The target is the antitoxin component HigA of a HigAB toxin-antitoxin module from Chitinophagaceae.

Target sequence: MEHITSKKMYHETMAEIEAIMAKGSANLTPEDDEKLDRLSEAVEIWEAKHYPMPMKPDFKTVIYHVMITNGFNQTQLSEELRISKAYLSGLLKGSKNPNLDIVKSLHNRFHLDGNMLLDCV

Starting binder: MLDRVIQQLQLELTALAEEMGVEEYVKIDRRMEEWFAEELASSSSSESEEELEEKLRRYARYFMRIAKRAVVKKQEEEEQ

Predicted structure:
Amino acid sequence: MEHITSKKMYHETMAEIEAIMAKGSANLTPEDDEKLDRLSEAVEIWEAKHYPMPMKPDFKTVIYHVMITNGFNQTQLSEELRISKAYLSGLLKGSKNPNLDIVKSLHNRFHLDGNMLLDCV
Amino acid sequence: MLDRVIQQLQLELTALAEEMGVEEYVKIDRRMEEWFAEELASSSSSESEEELEEKLRRYARYFMRIAKRAVVKKQEEEEQ
Repeated sequence: MEHITSKKMYHETMAEIEAIMAKGSANLTPEDDEKLDRLSEAVEIWEAKHYPMPMKPDFKTVIYHVMITNGFNQTQLSEELRISKAYLSGLLKGSKNPNLDIVKSLHNRFHLDGNMLLDCV
Repeated sequence: MLDRVIQQLQLELTALAEEMGVEEYVKIDRRMEEWFAEELASSSSSESEEELEEKLRRYARYFMRIAKRAVVKKQEEEEQ
């Protein structure tokens, strides 16, 4: 297995992944799948060394997710959840903590997985 | 169940959306959605639920590489 040893090689490896995926899901051969696995593993190793992982999803990520997927701005989401805009803004900034009521509201209104929500509080 | 796997992936991609920008996130999410729809249509006749779940997890891995590269490219632009 080739090891990625430079930023240039990282981008070249990613271009190769993109070229294979450009064929479309229905057109991949088993050989394509094996190559994608091999290249992806090499990229993952490079990423772990050279690019800090993005933050794991937290509660602000959940709020942002709901906003993007439903097309809500903060005012619209605060109205939907029946909370103040100030409270919602605090949740997005991390200055306020979610309570159980808002977790239940997200679960019930947007069909978000309960275990996923609990992992983010 | 497949909903849990897909929701977790979507949430992880959303965590990157702040860093890559909403416009780039939407492009990647659309590509992923089209990819999974094509795969589900082609596999509906013969694969077990477990086999399909494994495929979806592998493809999620590939899309995560694409999404993280978008963040890397944005960081490179900011350093210039």

All structures and changes in binding described here are computational predictions, unconfirmed by measurement.

## Design 1

A15->K leaves predicted binding about the same. In the binder's first helix, alanine only grazes target M55 and T61, whereas lysine rests against both. Its charge finds no partner, and the starting design remains the incumbent.

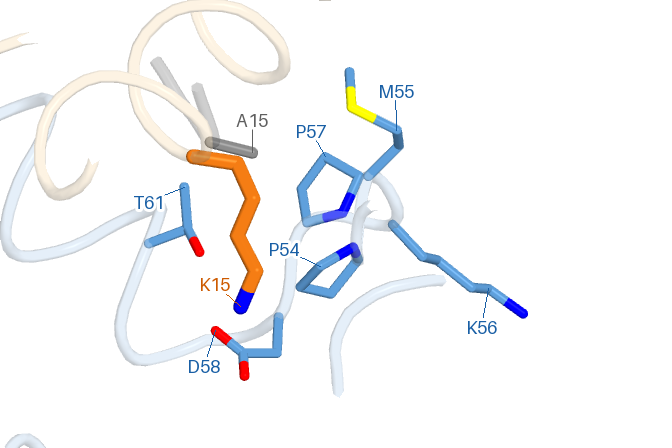
A15->K beside target M55, P57 and T61, with the old side chain in gray, the new one in orange and target residues in blue, as in the other close-ups. Throughout, dashed lines are the polar contacts of just the one model drawn; the text follows the consensus of the predictions, so the two can differ.

## Design 2

Q10->R is predicted to impair binding severely and is dropped. Either side chain only brushes target H65, so the local contacts do not explain the result. Elsewhere, some contacts form, but binder L11 loses target H65, binder W35 loses target M21, and binder R31 loses its salt bridge to target E18.

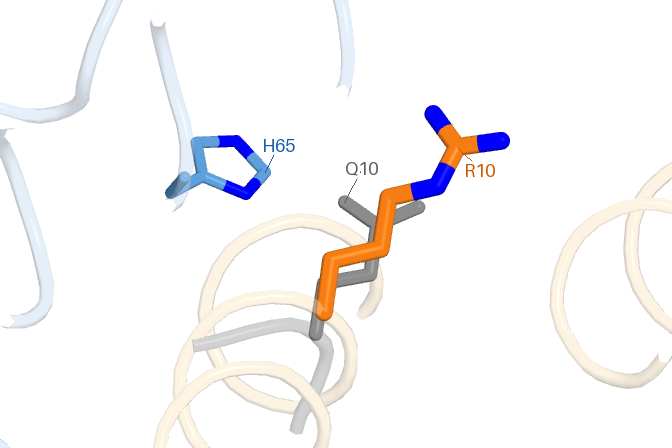
Q10->R beside target H65.

## Design 3

R69->H is computed to be neutral, so the incumbent stays. From the third helix, histidine keeps arginine's packing against target Y10 and M14 and a hydrogen bond to target H11, giving up only the bond to that residue's backbone. A full positive charge appears dispensable here.

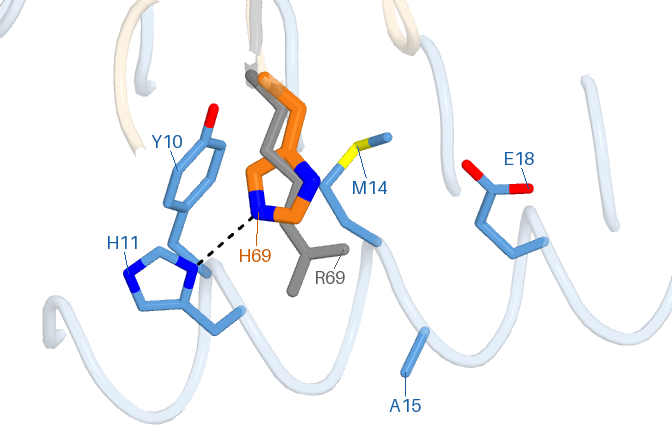
R69->H with target Y10, H11 and M14.

## Design 4

V22->E makes no appreciable difference to predicted binding and is not kept. Valine, in the second helix, lies at the fringe of target Y64, and glutamate makes no lasting contact in this model.

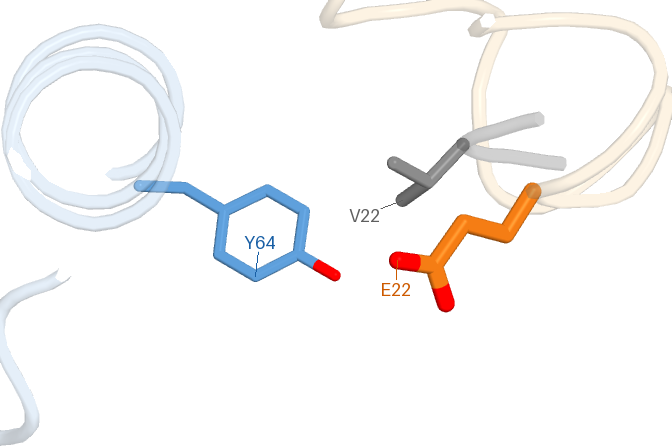
V22->E near target Y64.

## Design 5

R4->H + T14->M + R31->I + E76->Q gives a much poorer predicted binder, with no reliable placement on the target. The edits remove salt bridging from binder R4, R31 and E76 to target D113, E18 and K7, respectively, along with the hydroxyl through which binder T14 bonds to target H65. Losing polar anchors on all three helices is a plausible cause, though their shares cannot be separated.

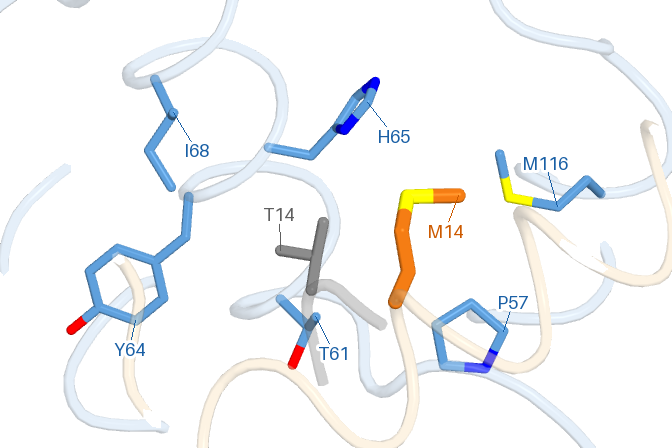
T14->M with target T61, Y64 and H65.

## Design 6

L11->Y + R31->Y + R65->S + Q75->K is expected to hurt greatly. Binder L11 sits among target P57, T61, V62, H65 and M116. The larger tyrosine bonds to target D119 but lets go of T61, V62 and H65. Serine at binder position 65 keeps only target M14, losing arginine's salt bridges to E44 and E47. The bridge from binder R31 also goes, while position 75 has little contact to lose. The incumbent is unchanged.

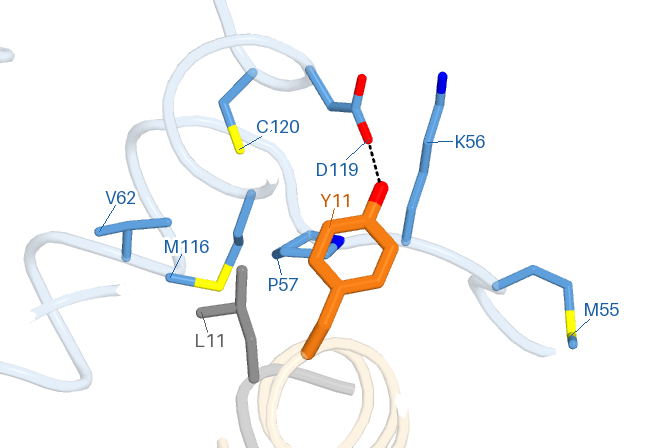
L11->Y among target K56, P57, V62, M116 and D119.

## Design 7

E12->Q + I28->L + F63->M + R69->H is level with the incumbent by the score and is set aside. Binder position 12 loses its contact with target P57, and position 28 stays off the interface. Methionine replaces phenylalanine against target M21, suggesting that this contact needs no aromatic ring. Histidine behaves as in design 3.

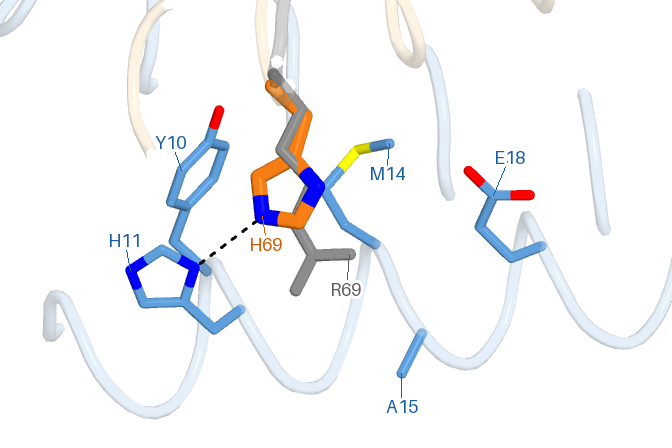
R69->H beside target Y10, H11 and M14.

## Design 8

A15->K + E19->Y + D29->L + K68->V is predicted to improve binding, and all four edits pass into the new incumbent. Binder K15 now lies along target M55 and K56 and forms a salt bridge with D58. Binder Y19 and L29 come just within reach of target P54 and T69, respectively, while binder V68 keeps target E47 but loses M53.

Removing two carboxylates may suit this acidic target. Since A15->K alone was neutral, its new bridge seems to depend on the accompanying edits, and no single edit can take the credit.

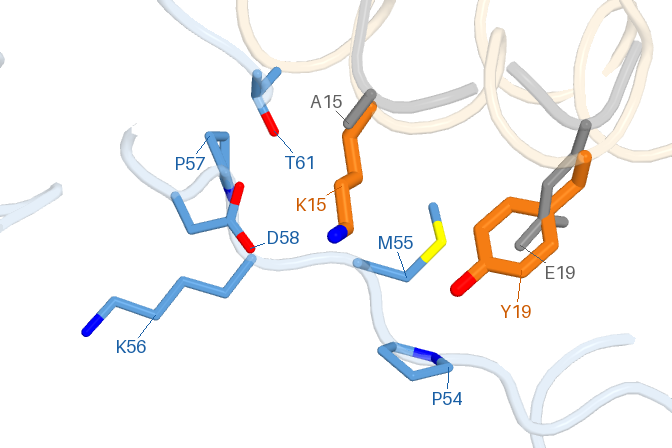
A15->K + E19->Y along the target loop from P54 to D58, with T61.

## Design 9

Y25->A + V26->L + W35->F + R69->H is computed to be unfavorable and is discarded. Binder positions 25 and 26 both lose touch with target I68. Phenylalanine at 35 retains target M21, G24 and S25 but not L28, and histidine again gives up the bond to the target H11 backbone. The bridge from binder K15 disappears too. Thinner hydrophobic coverage by the second helix may contribute.

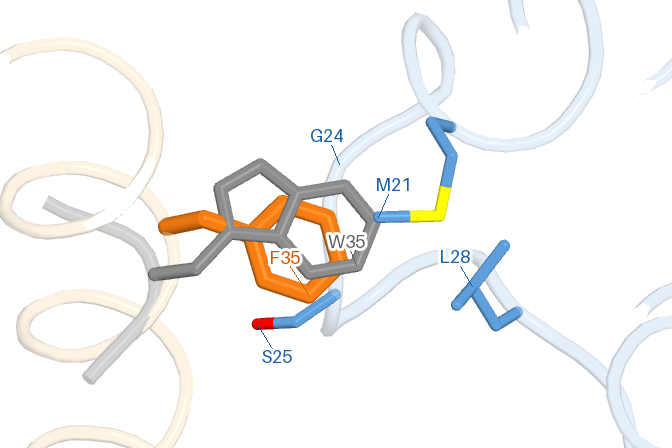
W35->F with target M21, G24, S25 and L28.

## Design 10

L11->D + Y25->L + R65->N + V72->K is far inferior by the score, and the complex cannot be modelled with confidence. Aspartate puts a charge where leucine filled a largely nonpolar site, and asparagine lacks the length and charge that paired binder R65 with target E44 and E47. Either could be costly, but the residues facing target I68 and Y51 change as well.

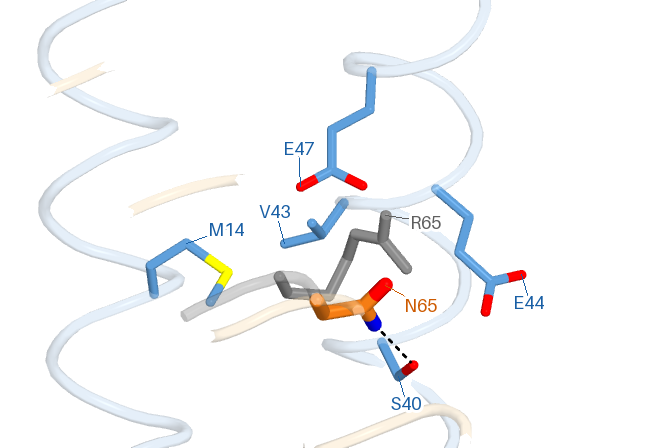
R65->N with target M14, S40, V43, E44 and E47.

## Design 11

V22->E is expected to help and is carried into the new incumbent. Valine in this background already rests against target Y64. Glutamate adds a hydrogen bond to that tyrosine and extends to target I68. Binder Y25 also gains target Y64 and binder K15 gains target P57, although binder T14 loses its bond to target H65.

The same edit was neutral in design 4. The edits of design 8 may have brought this part of the binder close enough for the carboxylate to find a partner.

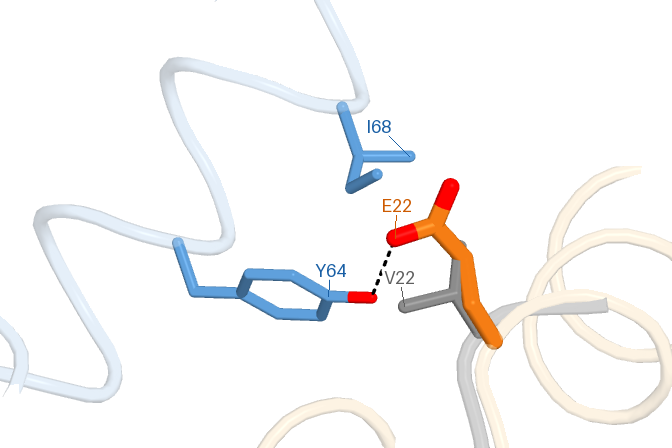
V22->E with target Y64 and I68.

## Design 12

E33->R yields a poorer predicted binder and is not adopted. Glutamate, in the second helix, scarcely meets target T69, whereas arginine lies against I68 and T69 and bonds to the T69 backbone. Meanwhile, binder R4 loses its bridge to target D113, and binder Q7 its bond to the target H111 backbone. These losses may outweigh the local gain.

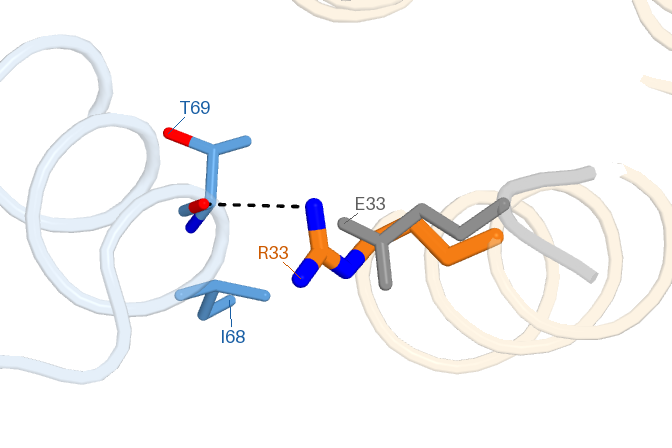
E33->R beside target I68 and T69.

## Design 13

R4->A + E22->M + Y25->F + E38->I is predicted to impair binding, so the incumbent stands. Alanine gives up the bridge to target D113. Methionine and phenylalanine both keep target I68 but lose Y64, and isoleucine only skims target S25 and A26. The pattern suggests that nonpolar bulk is a poor substitute for these polar groups, though no edit is isolated.

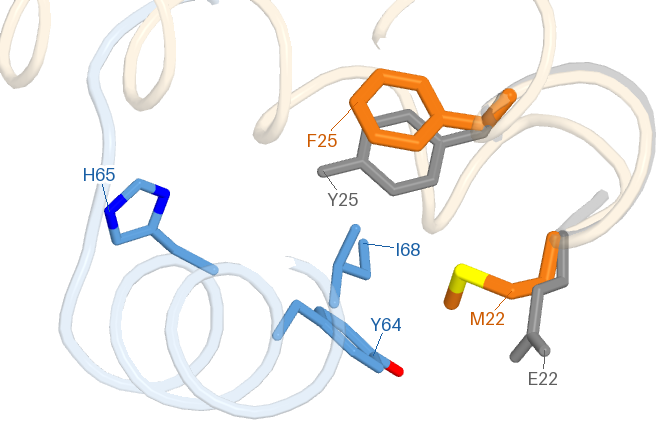
E22->M + Y25->F with target Y64, H65 and I68.

## Design 14

R30->K + R61->W + Y62->F + R65->E is computed to be strongly unfavorable, and the binder settles in a different position. Position 30 has little contact either way, but the other edits remove salt bridges to target E44 and E47 and the hydrogen bond from binder Y62 to target D37. Binder W61 ends up near target P57 and M116, while binder E65 sits close to the like charge of target E44. The third helix probably no longer complements the acidic surface.

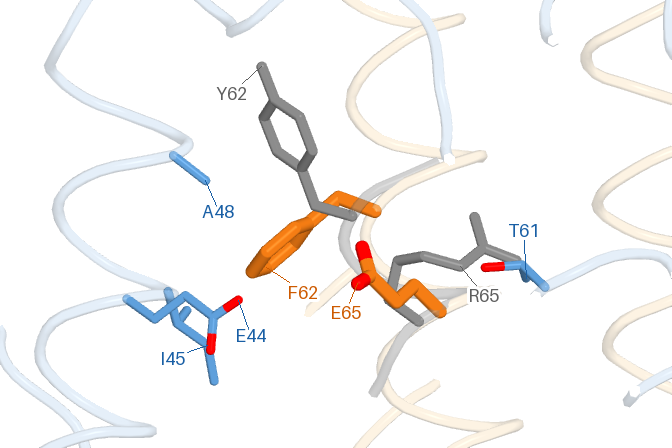
Y62->F + R65->E with target E44, I45, A48 and T61, with the old binder laid onto the new pose.

## Design 15

L11->E + E18->D + E22->L + R61->N is expected to hurt substantially. Binder E11 leaves the leucine site and lies next to target D113, and binder D18 approaches target D58. Both form hydrogen bonds, but each faces another negative charge. Binder position 22 loses its bond to target Y64, and position 61 its bridge to target E44. Lost packing and charge repulsion are both likely contributors, and the set is dropped.

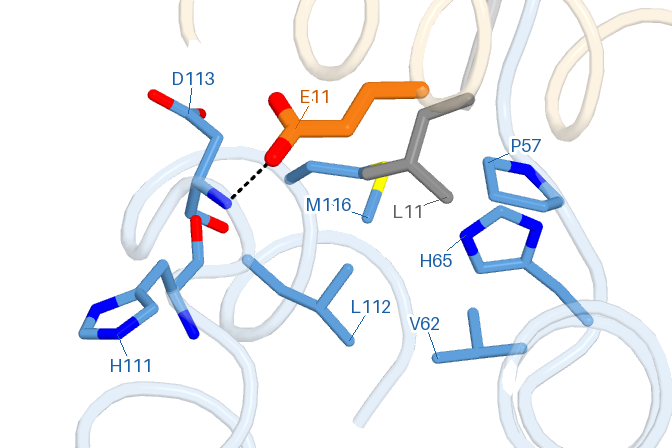
L11->E with target P57, V62, H65, L112, D113 and M116.

## Design 16

E33->S is inferior to the incumbent by the score. Serine loses only a glancing contact with target T69, too little to explain the result. However, binder K15 loses its bridge to target D58 and binder E22 its bond to target Y64. With arginine also unfavorable here, the glutamate may act indirectly, by supporting the binder's shape or placement.

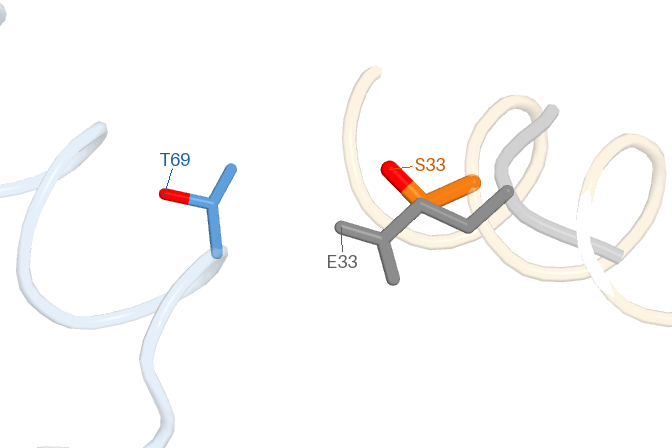
E33->S near target T69.

## Design 17

E12->Q + E34->D + W35->F + R69->H gives a poorer predicted binder and is not retained. Binder positions 12 and 34 remain marginal or out of contact, phenylalanine keeps all of tryptophan's partners, and histidine makes its usual contacts. Binder A17 and Y25 lose target Y64, however. E12->Q and R69->H were tolerated in design 7, which tentatively points to the other edits or the changed background.

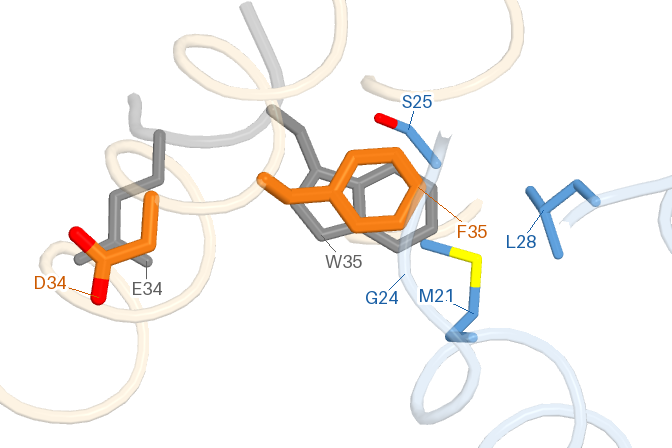
W35->F + E34->D with target M21, G24, S25 and L28.

## Design 18

Y19->L + V26->T + R65->K + R69->Q is predicted to impair binding sharply, leaving the incumbent in place. Lysine keeps the bridge to target E44 but loses E47, while glutamine retains target Y10, H11 and M14. Binder positions 19 and 26 loosen their contacts with target P54 and I68. Arginine's broad guanidinium group may serve the two glutamates better than lysine's amine, though the other edits could share the cost.

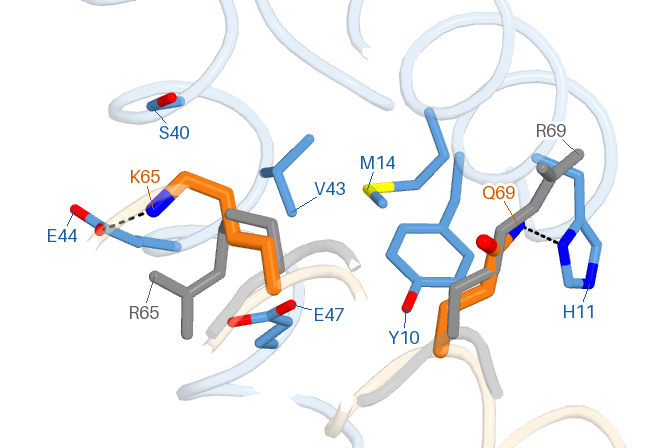
R65->K + R69->Q with target Y10, H11, M14, E44 and E47.

## Design 19

W35->F + S46->G + R69->H + K74->R is computed to be unfavorable and is not kept. Binder positions 46, in a loop, and 74 stay off the interface. Phenylalanine keeps tryptophan's partners, and histidine again loses just the bond to the target H11 backbone. Farther away, binder R4 loses target D113 and binder L11 loses target P57, which the local changes do not readily explain.

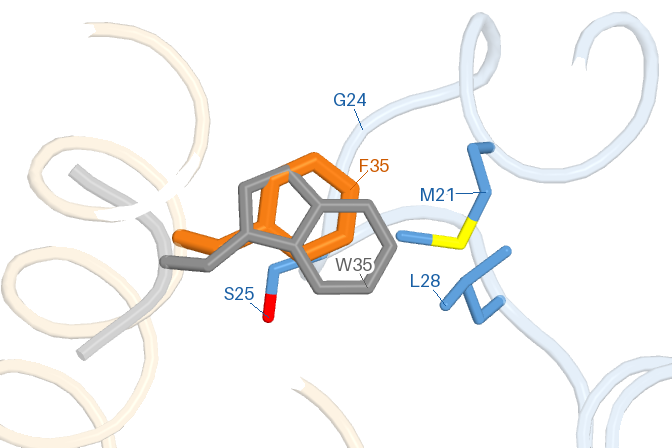
W35->F beside target M21, G24, S25 and L28.

## The final design

The best is design 11, carrying A15->K + E19->Y + V22->E + D29->L + K68->V. It is a far better predicted binder than the start, with a confidently modelled interface.

Final binder: MLDRVIQQLQLELTKLAEYMGEEEYVKILRRMEEWFAEELASSSSSESEEELEEKLRRYARYFMRIAVRAVVKKQEEEEQ

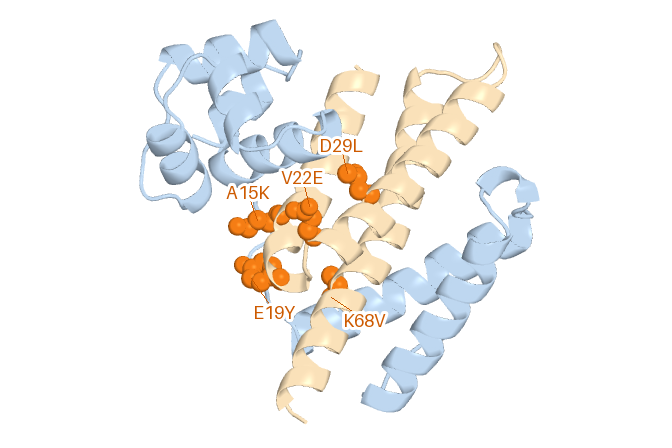
The whole final complex, with the target in pale blue, the binder in pale orange and side chains that differ from the start as orange spheres.

## What the predictions favor

The predictions favor leucine at binder position 11, among target P57, V62 and M116, and arginine at 65, spanning target E44 and E47. Every design replacing either fares far worse, though always with other edits present.

Around these, they favor matched charges: binder R4 with target D113, binder K15 with target D58, binder R31 with target E18, and binder R61 with target E44. Hydrogen bonds run from binder Q7 to the target backbone at H111 and D113, and from binder Y62 to target D37. The clearest isolated gain is glutamate at 22, bonding to target Y64, seen only with the edits of design 8.

Aromatic bulk appears useful at binder Y25, against target Y64 and I68, and W35, over target M21 and L28. All designs with W35->F lose ground, although each also carries R69->H. Position 69 accepts histidine and position 63 methionine in the starting background.

The predictions discourage placing carboxylates near target E44, D58 or D113, and stripping out established salt bridges. They also favor keeping binder Q10 and E33, where single edits are expected to hurt even though the original residues make little contact.